Q: What is the target, and what does the starting design look like?

A: The target is a bacterial DUF2267 domain-containing protein, and the design is a 75-residue helical minibinder.

Target: MTTKTGLDVFEKTIHKSNEWLSDLMGELHTEDRKYAYRVLRATLHALRDRLIPDEAVDLGAQLPMLIRGFYYEGWTPNATPTDDDREAFFERVSEEMSDQPGVPDPDRWIRAVFNVMANRLDVGELQNITDVLPDDFQALWPERIQS

Starting binder: SLEKLMKIFAKYYILINQEFDLMNPKDKKLEFYYQIKFSVLAAKYYIKYLNGELDEKKADKDFQKLFDKVKKDSN

Binder helix 1 lies along the target's N-terminal stretch, from M1 to I14. Helix 2 covers a largely nonpolar patch around target M65, L66, G69, F70 and Y72, then reaches toward R33 and K34. All structures and outcomes here are computed, with no experiment to confirm them. Each candidate is built on the incumbent, the best design so far, and compared with it.

Q: How does A43M/Y46I fare?

A: It is predicted to weaken binding greatly, and no reliable binding mode emerges. Binder A43 sits against target G69 and F70, where methionine may not fit. Binder Y46 contacts target I14 and L66 and hydrogen-bonds to N18; isoleucine has neither its reach nor its hydroxyl. Either change could be responsible.

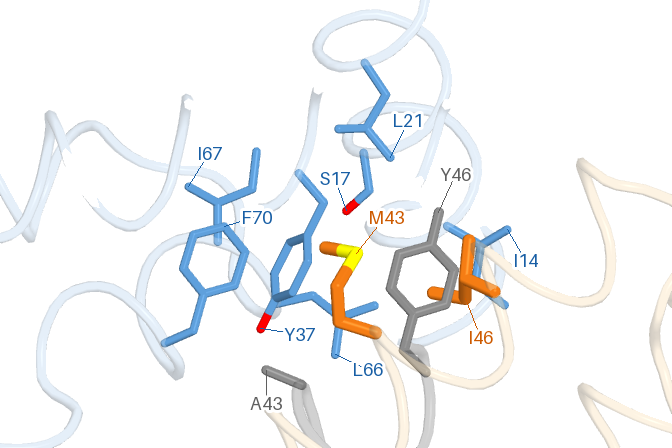
A43M/Y46I beside target I14, L66 and F70, with old side chains in gray, new ones in orange and target residues in blue. Each close-up shows one of several predicted models, with close polar atoms joined by dashes; only those that persist from model to model count as bonds in the text.

Q: What about S39V/A43R/Y46F?

A: Computed binding goes down sharply, leaving no trustworthy pose. Binder S39 only grazes target M65, R68 and G69, so valine's effect there is hard to judge. Phenylalanine drops the hydroxyl of Y46, while arginine puts a long, charged chain in alanine's small space, a plausible clash.

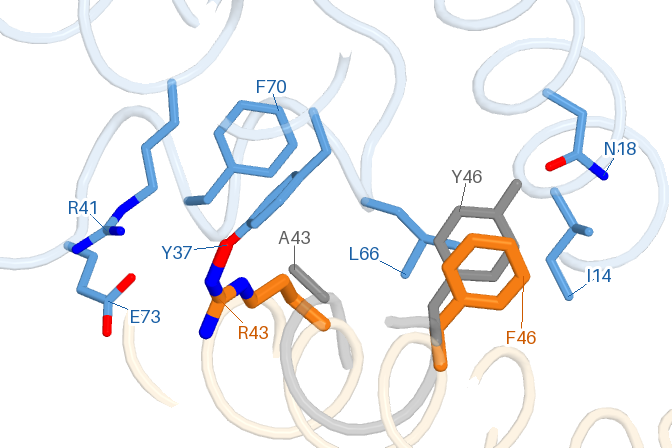
A43R and Y46F with target I14, N18, L66 and F70.

Q: And I14A/A43R?

A: This is predicted to be strongly deleterious, and the binder's placement is again uncertain. Shortening binder I14 may cost its contact with target M1. Still, three candidates now share a larger residue at position 43, which suggests crowding against target G69 and F70.

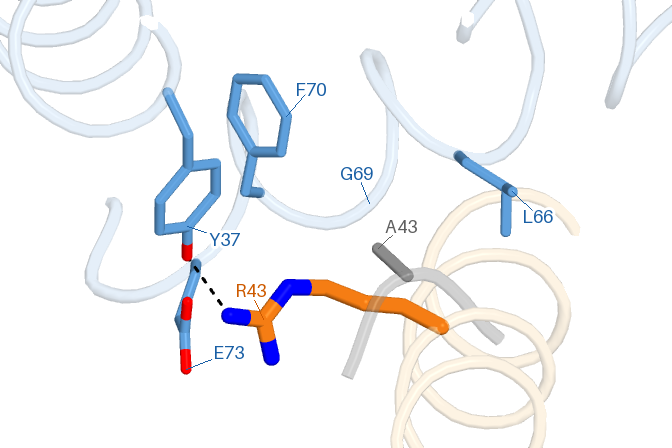
A43R near target L66, G69 and F70.

Q: What does V40G/A43G do?

A: It is predicted to weaken binding, and the complex cannot be modelled with confidence. Glycines remove the side chains that meet target G69, F70 and Y72. They also tend to destabilize helices, so lost packing and a looser helix 2 are both possible causes.

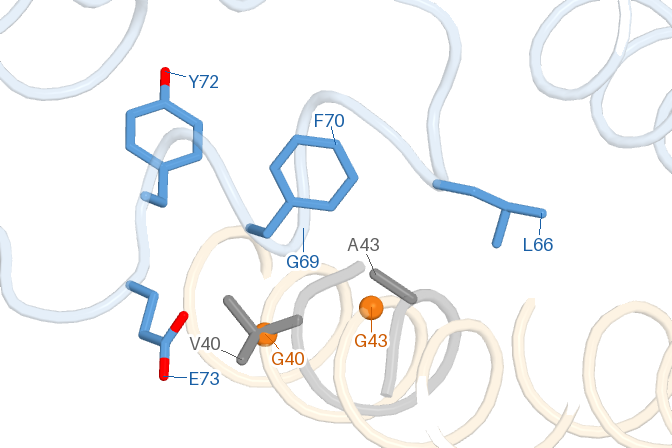
V40G/A43G opposite target G69, F70 and Y72.

Q: How does Y46I/I47L compare?

A: Computed binding falls steeply, with no dependable pose. Leucine is a modest substitute for binder I47, which rests on target Y37 and F70. Losing the ring at binder position 46 looks the likelier cause, though the two changes are not separated.

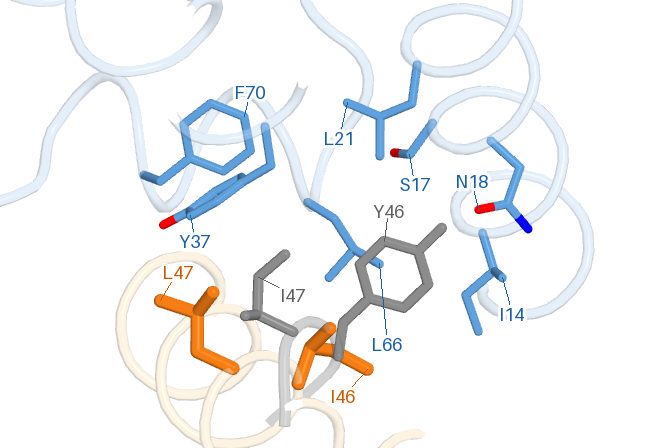
Y46I/I47L among target I14, N18, Y37, L66 and F70.

Q: What happens with K7L/I14M?

A: The pair is predicted to be neutral. Binder L7 settles against target L7, which the lysine only brushed, and binder M14 adds target T2 to the existing M1 contact. These extra contacts at the rim apparently contribute little. The starting design remains the incumbent.

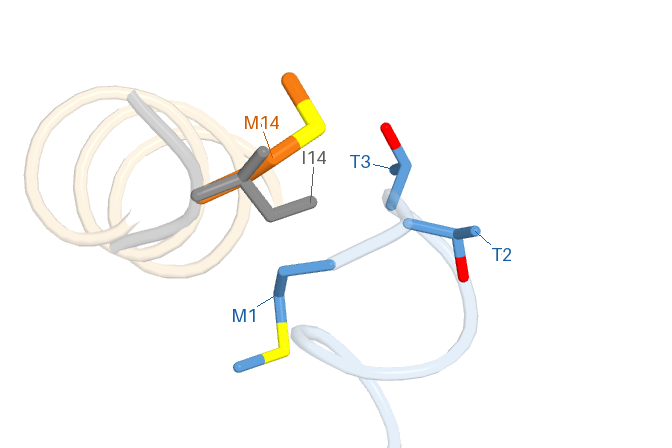
I14M beside target M1, T2 and T3.

Q: And I14V/S39V/V40I?

A: This is predicted to strengthen binding greatly, and it becomes the incumbent. Binder V39 rests on target M65 and G69, which serine scarcely reached. Binder I40 meets target Y72 and E73 instead of G69 and Y72, while V14 keeps target M1. Binder Y46 also shifts from target I14 toward L21.

Better nonpolar filling along helix 2 is a reasonable explanation, although no single change can take the credit. S39V also appeared with A43R/Y46F, so that earlier drop probably came from its companions.

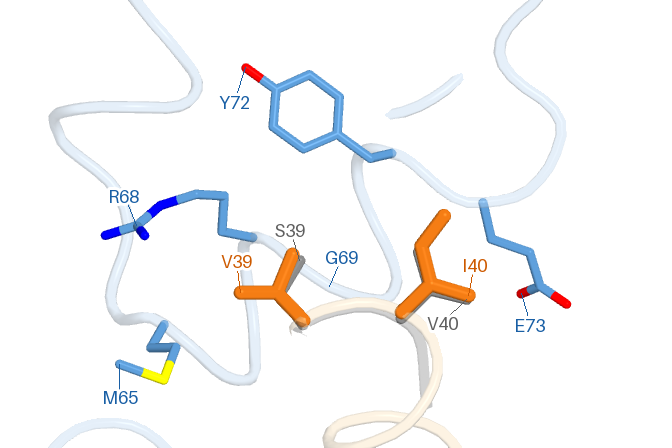
S39V and V40I facing target M65, G69, Y72 and E73.

Q: What comes of M6K/A42L?

A: Computed binding goes up, and both changes are kept. Binder M6 contacted target E11 and I14. Lysine lays its hydrocarbon stem along target L7 and F10 and forms a salt bridge with E11. Binder L42 reaches target F10, M65 and L66, where alanine only skimmed L66.

The packing around target F10 rearranges too: binder L2 and L5 gain contact with it, while Y13 and F38 lose theirs. Both charge pairing and better filling may contribute.

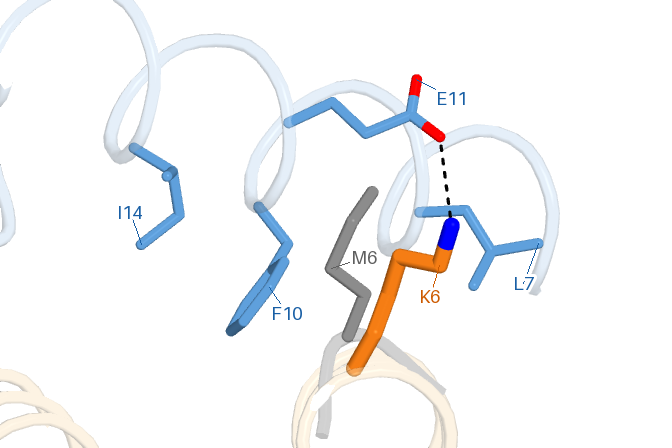
M6K alongside target L7, F10, E11 and I14.

Q: What is the effect of N24G/D73A?

A: Computed binding is essentially unchanged, so the incumbent stays. Binder position 24 lies in a loop and 73 in helix 3. Neither has a lasting contact with the target before or after, which fits the result.

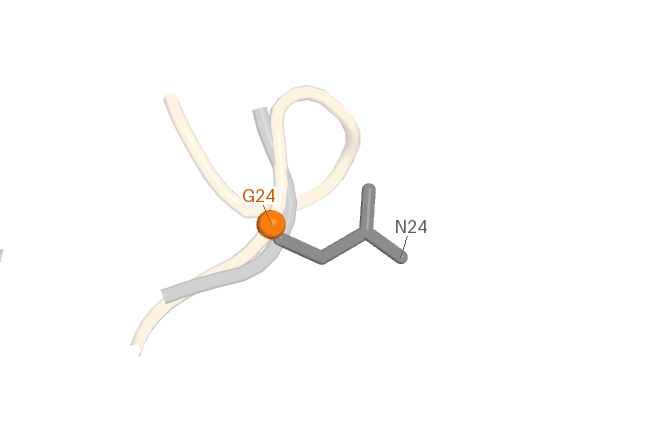
N24G, with no target residue close enough to be drawn.

Q: How about K6Y/F9N?

A: It is predicted to be highly deleterious. Binder Y6 keeps lysine's neighbors and adds target I14, but cannot form the salt bridge to E11. The small, polar N9 retains only target F10, giving up V9 and M65. Binder Y13, V14 and N17 also lose target M1, suggesting that helix 1 sits less well.

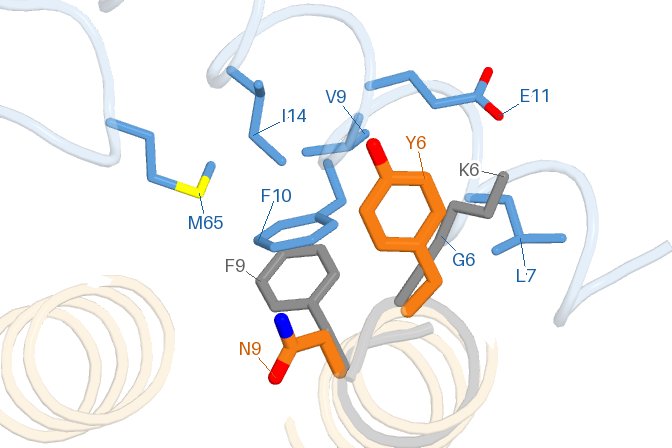
K6Y/F9N with target V9, F10, E11, I14 and M65.

Q: And Y13I/I36D?

A: Computed binding drops heavily, and no convincing pose remains. Binder Y13 spans target M1, G6 and V9, a surface isoleucine may be too short to cover. Aspartate replaces the nonpolar contact between binder I36 and target Y72 with a charge that could be costly to bury.

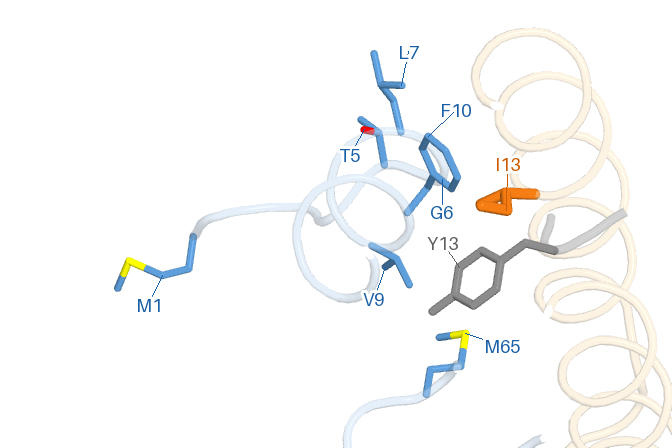
Y13I near target M1, G6 and V9.

Q: Where does Y13M/V39S/I47Y land?

A: It is predicted to weaken binding. Binder M13 holds target M1 and V9 but loses G6. Returning to serine at position 39 leaves only a faint touch on target M65 and G69, while binder Y47 still meets target Y37. The result is consistent with valine helping at 39, without isolating it.

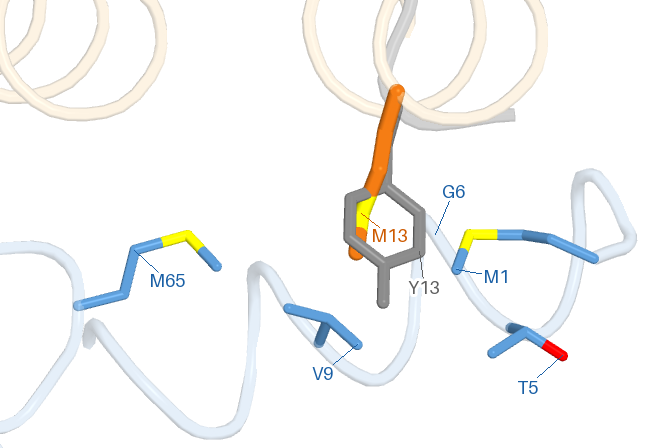
Y13M beside target M1, G6 and V9.

Q: What does F9M/Y46F give?

A: Computed binding goes down. Binder M9 keeps target F10 but loses V9 and M65, and binder L2 and L5 slip off F10. Binder F46 preserves tyrosine's contacts with target I14 and L66. The visible losses thus center on helix 1, though the missing hydroxyl may also matter.

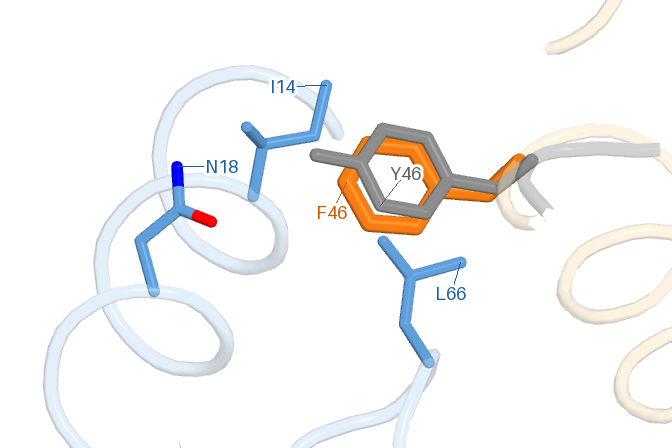
Y46F with target I14, N18 and L66.

Q: What about K6L/L42E?

A: This is predicted to weaken binding severely, with no well-defined complex. Leucine at binder position 6 cannot pair with target E11. Glutamate at 42 would put a charge among target F10, M65 and L66, nonpolar residues that offer it no partner.

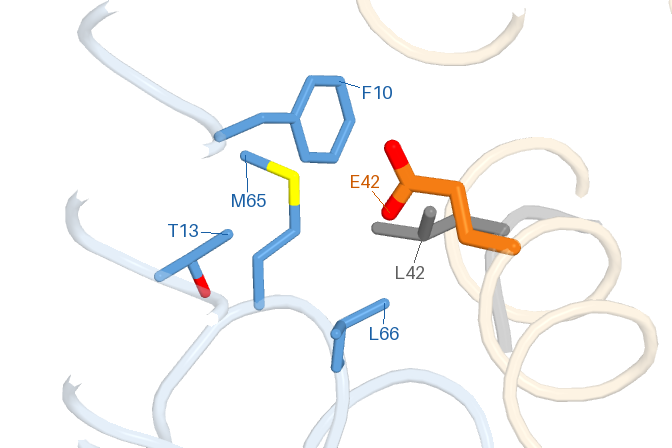
L42E amid target F10, T13, M65 and L66.

Q: How does K7E/N51D do?

A: It is predicted to be neutral and is not adopted. Binder position 7 loses its marginal contact with target L7, and D51 turns a hydrogen bond with target K34 into a salt bridge. Water competes for exposed charges, so this exchange may gain little.

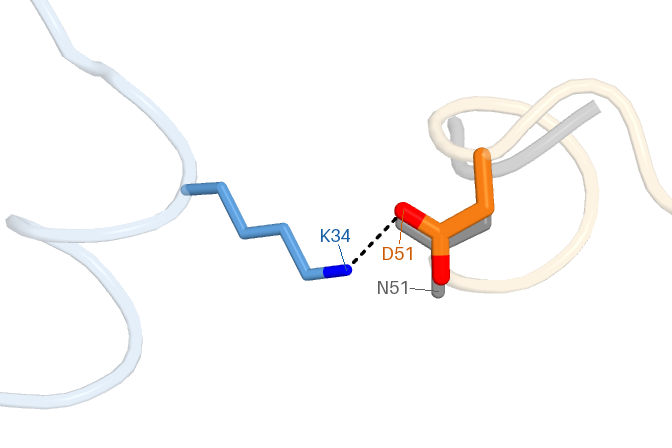
N51D next to target K34.

Q: And F32L/L50E?

A: The pair is predicted to be beneficial and becomes the incumbent. Binder L32 maintains phenylalanine's contact with target V57. Binder L50 hardly reached target K34, whereas E50 forms a salt bridge with R33. Binder V39 also gains target R68, while V14 loses T2. Adding a charge pair where leucine did little is an attractive explanation, but F32L may share the credit.

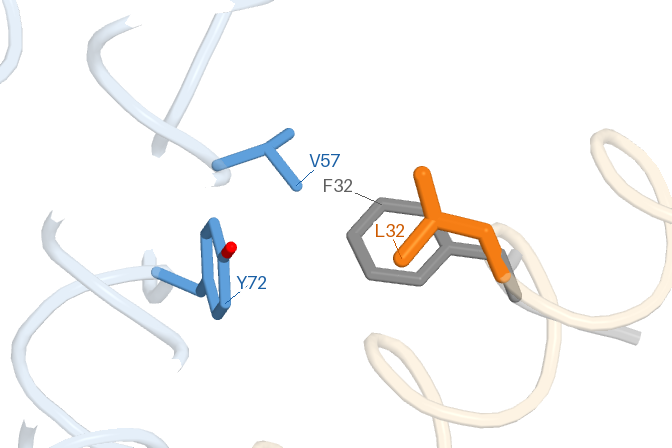
F32L near target V57 and Y72.

Q: What is the result of L2M/K6L/Y46F?

A: Computed binding goes down. Binder M2 leaves target F10 and just brushes I14. Binder L6 loses the salt bridge to target E11 and touches its neighbors only lightly, while F46 retains target I14 and L66. Binder L5 loses target F10, and F9 loses V9 and M65. Binder Y13 and F38 regain target F10, apparently without making up the difference.

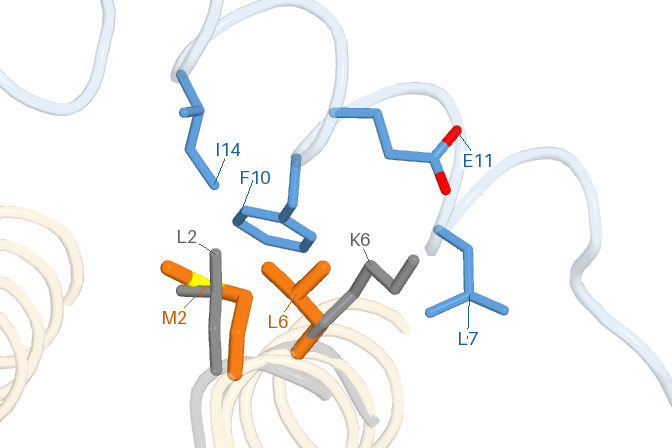
L2M and K6L beside target L7, F10, E11 and I14.

Q: Which design is best overall?

A: The one carrying M6K/I14V/F32L/S39V/V40I/A42L/L50E. It is predicted to bind far more strongly than the start, and its interface is modelled with confidence.

Final binder: SLEKLKKIFAKYYVLINQEFDLMNPKDKKLELYYQIKFVILLAKYYIKYENGELDEKKADKDFQKLFDKVKKDSN

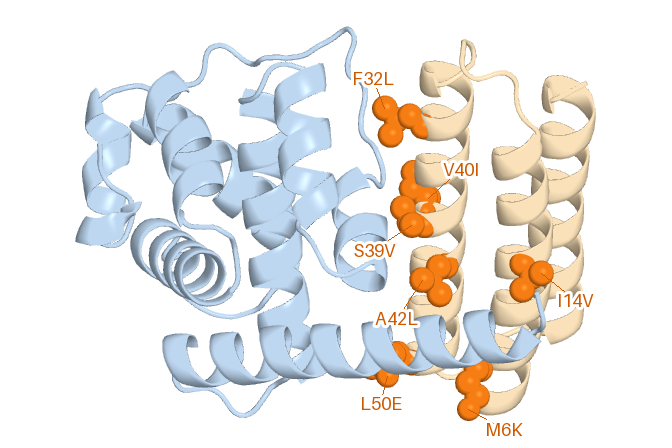
The whole final complex, with the target in pale blue, the binder in pale orange and side chains that differ from the start as orange spheres.

Q: What does this target want from a binder?

A: The predictions favor a nonpolar center with complementary charges at its edges, though every change was judged in combination with others. On binder helix 1, that means L2, L5 and an aromatic F9 gathered around target F10, with Y13 over target G6 and V9. On helix 2, it means V39, I40 and L42 filling the surface around target M65, L66, G69 and Y72, a small A43 against G69 and F70, and Y46 reaching I14 and L66. At the edges, binder K6 pairs with target E11, and binder E50 with target R33.

The predictions disfavor long side chains at binder position 43, glycines at 40 and 43, and acidic residues at the nonpolar positions 36 and 42. Every candidate that replaces K6, F9, Y13 or Y46 also has lower computed binding. Positions 7, 14, 24, 51 and 73 appear more tolerant, and an added contact or salt bridge does not by itself guarantee a predicted gain.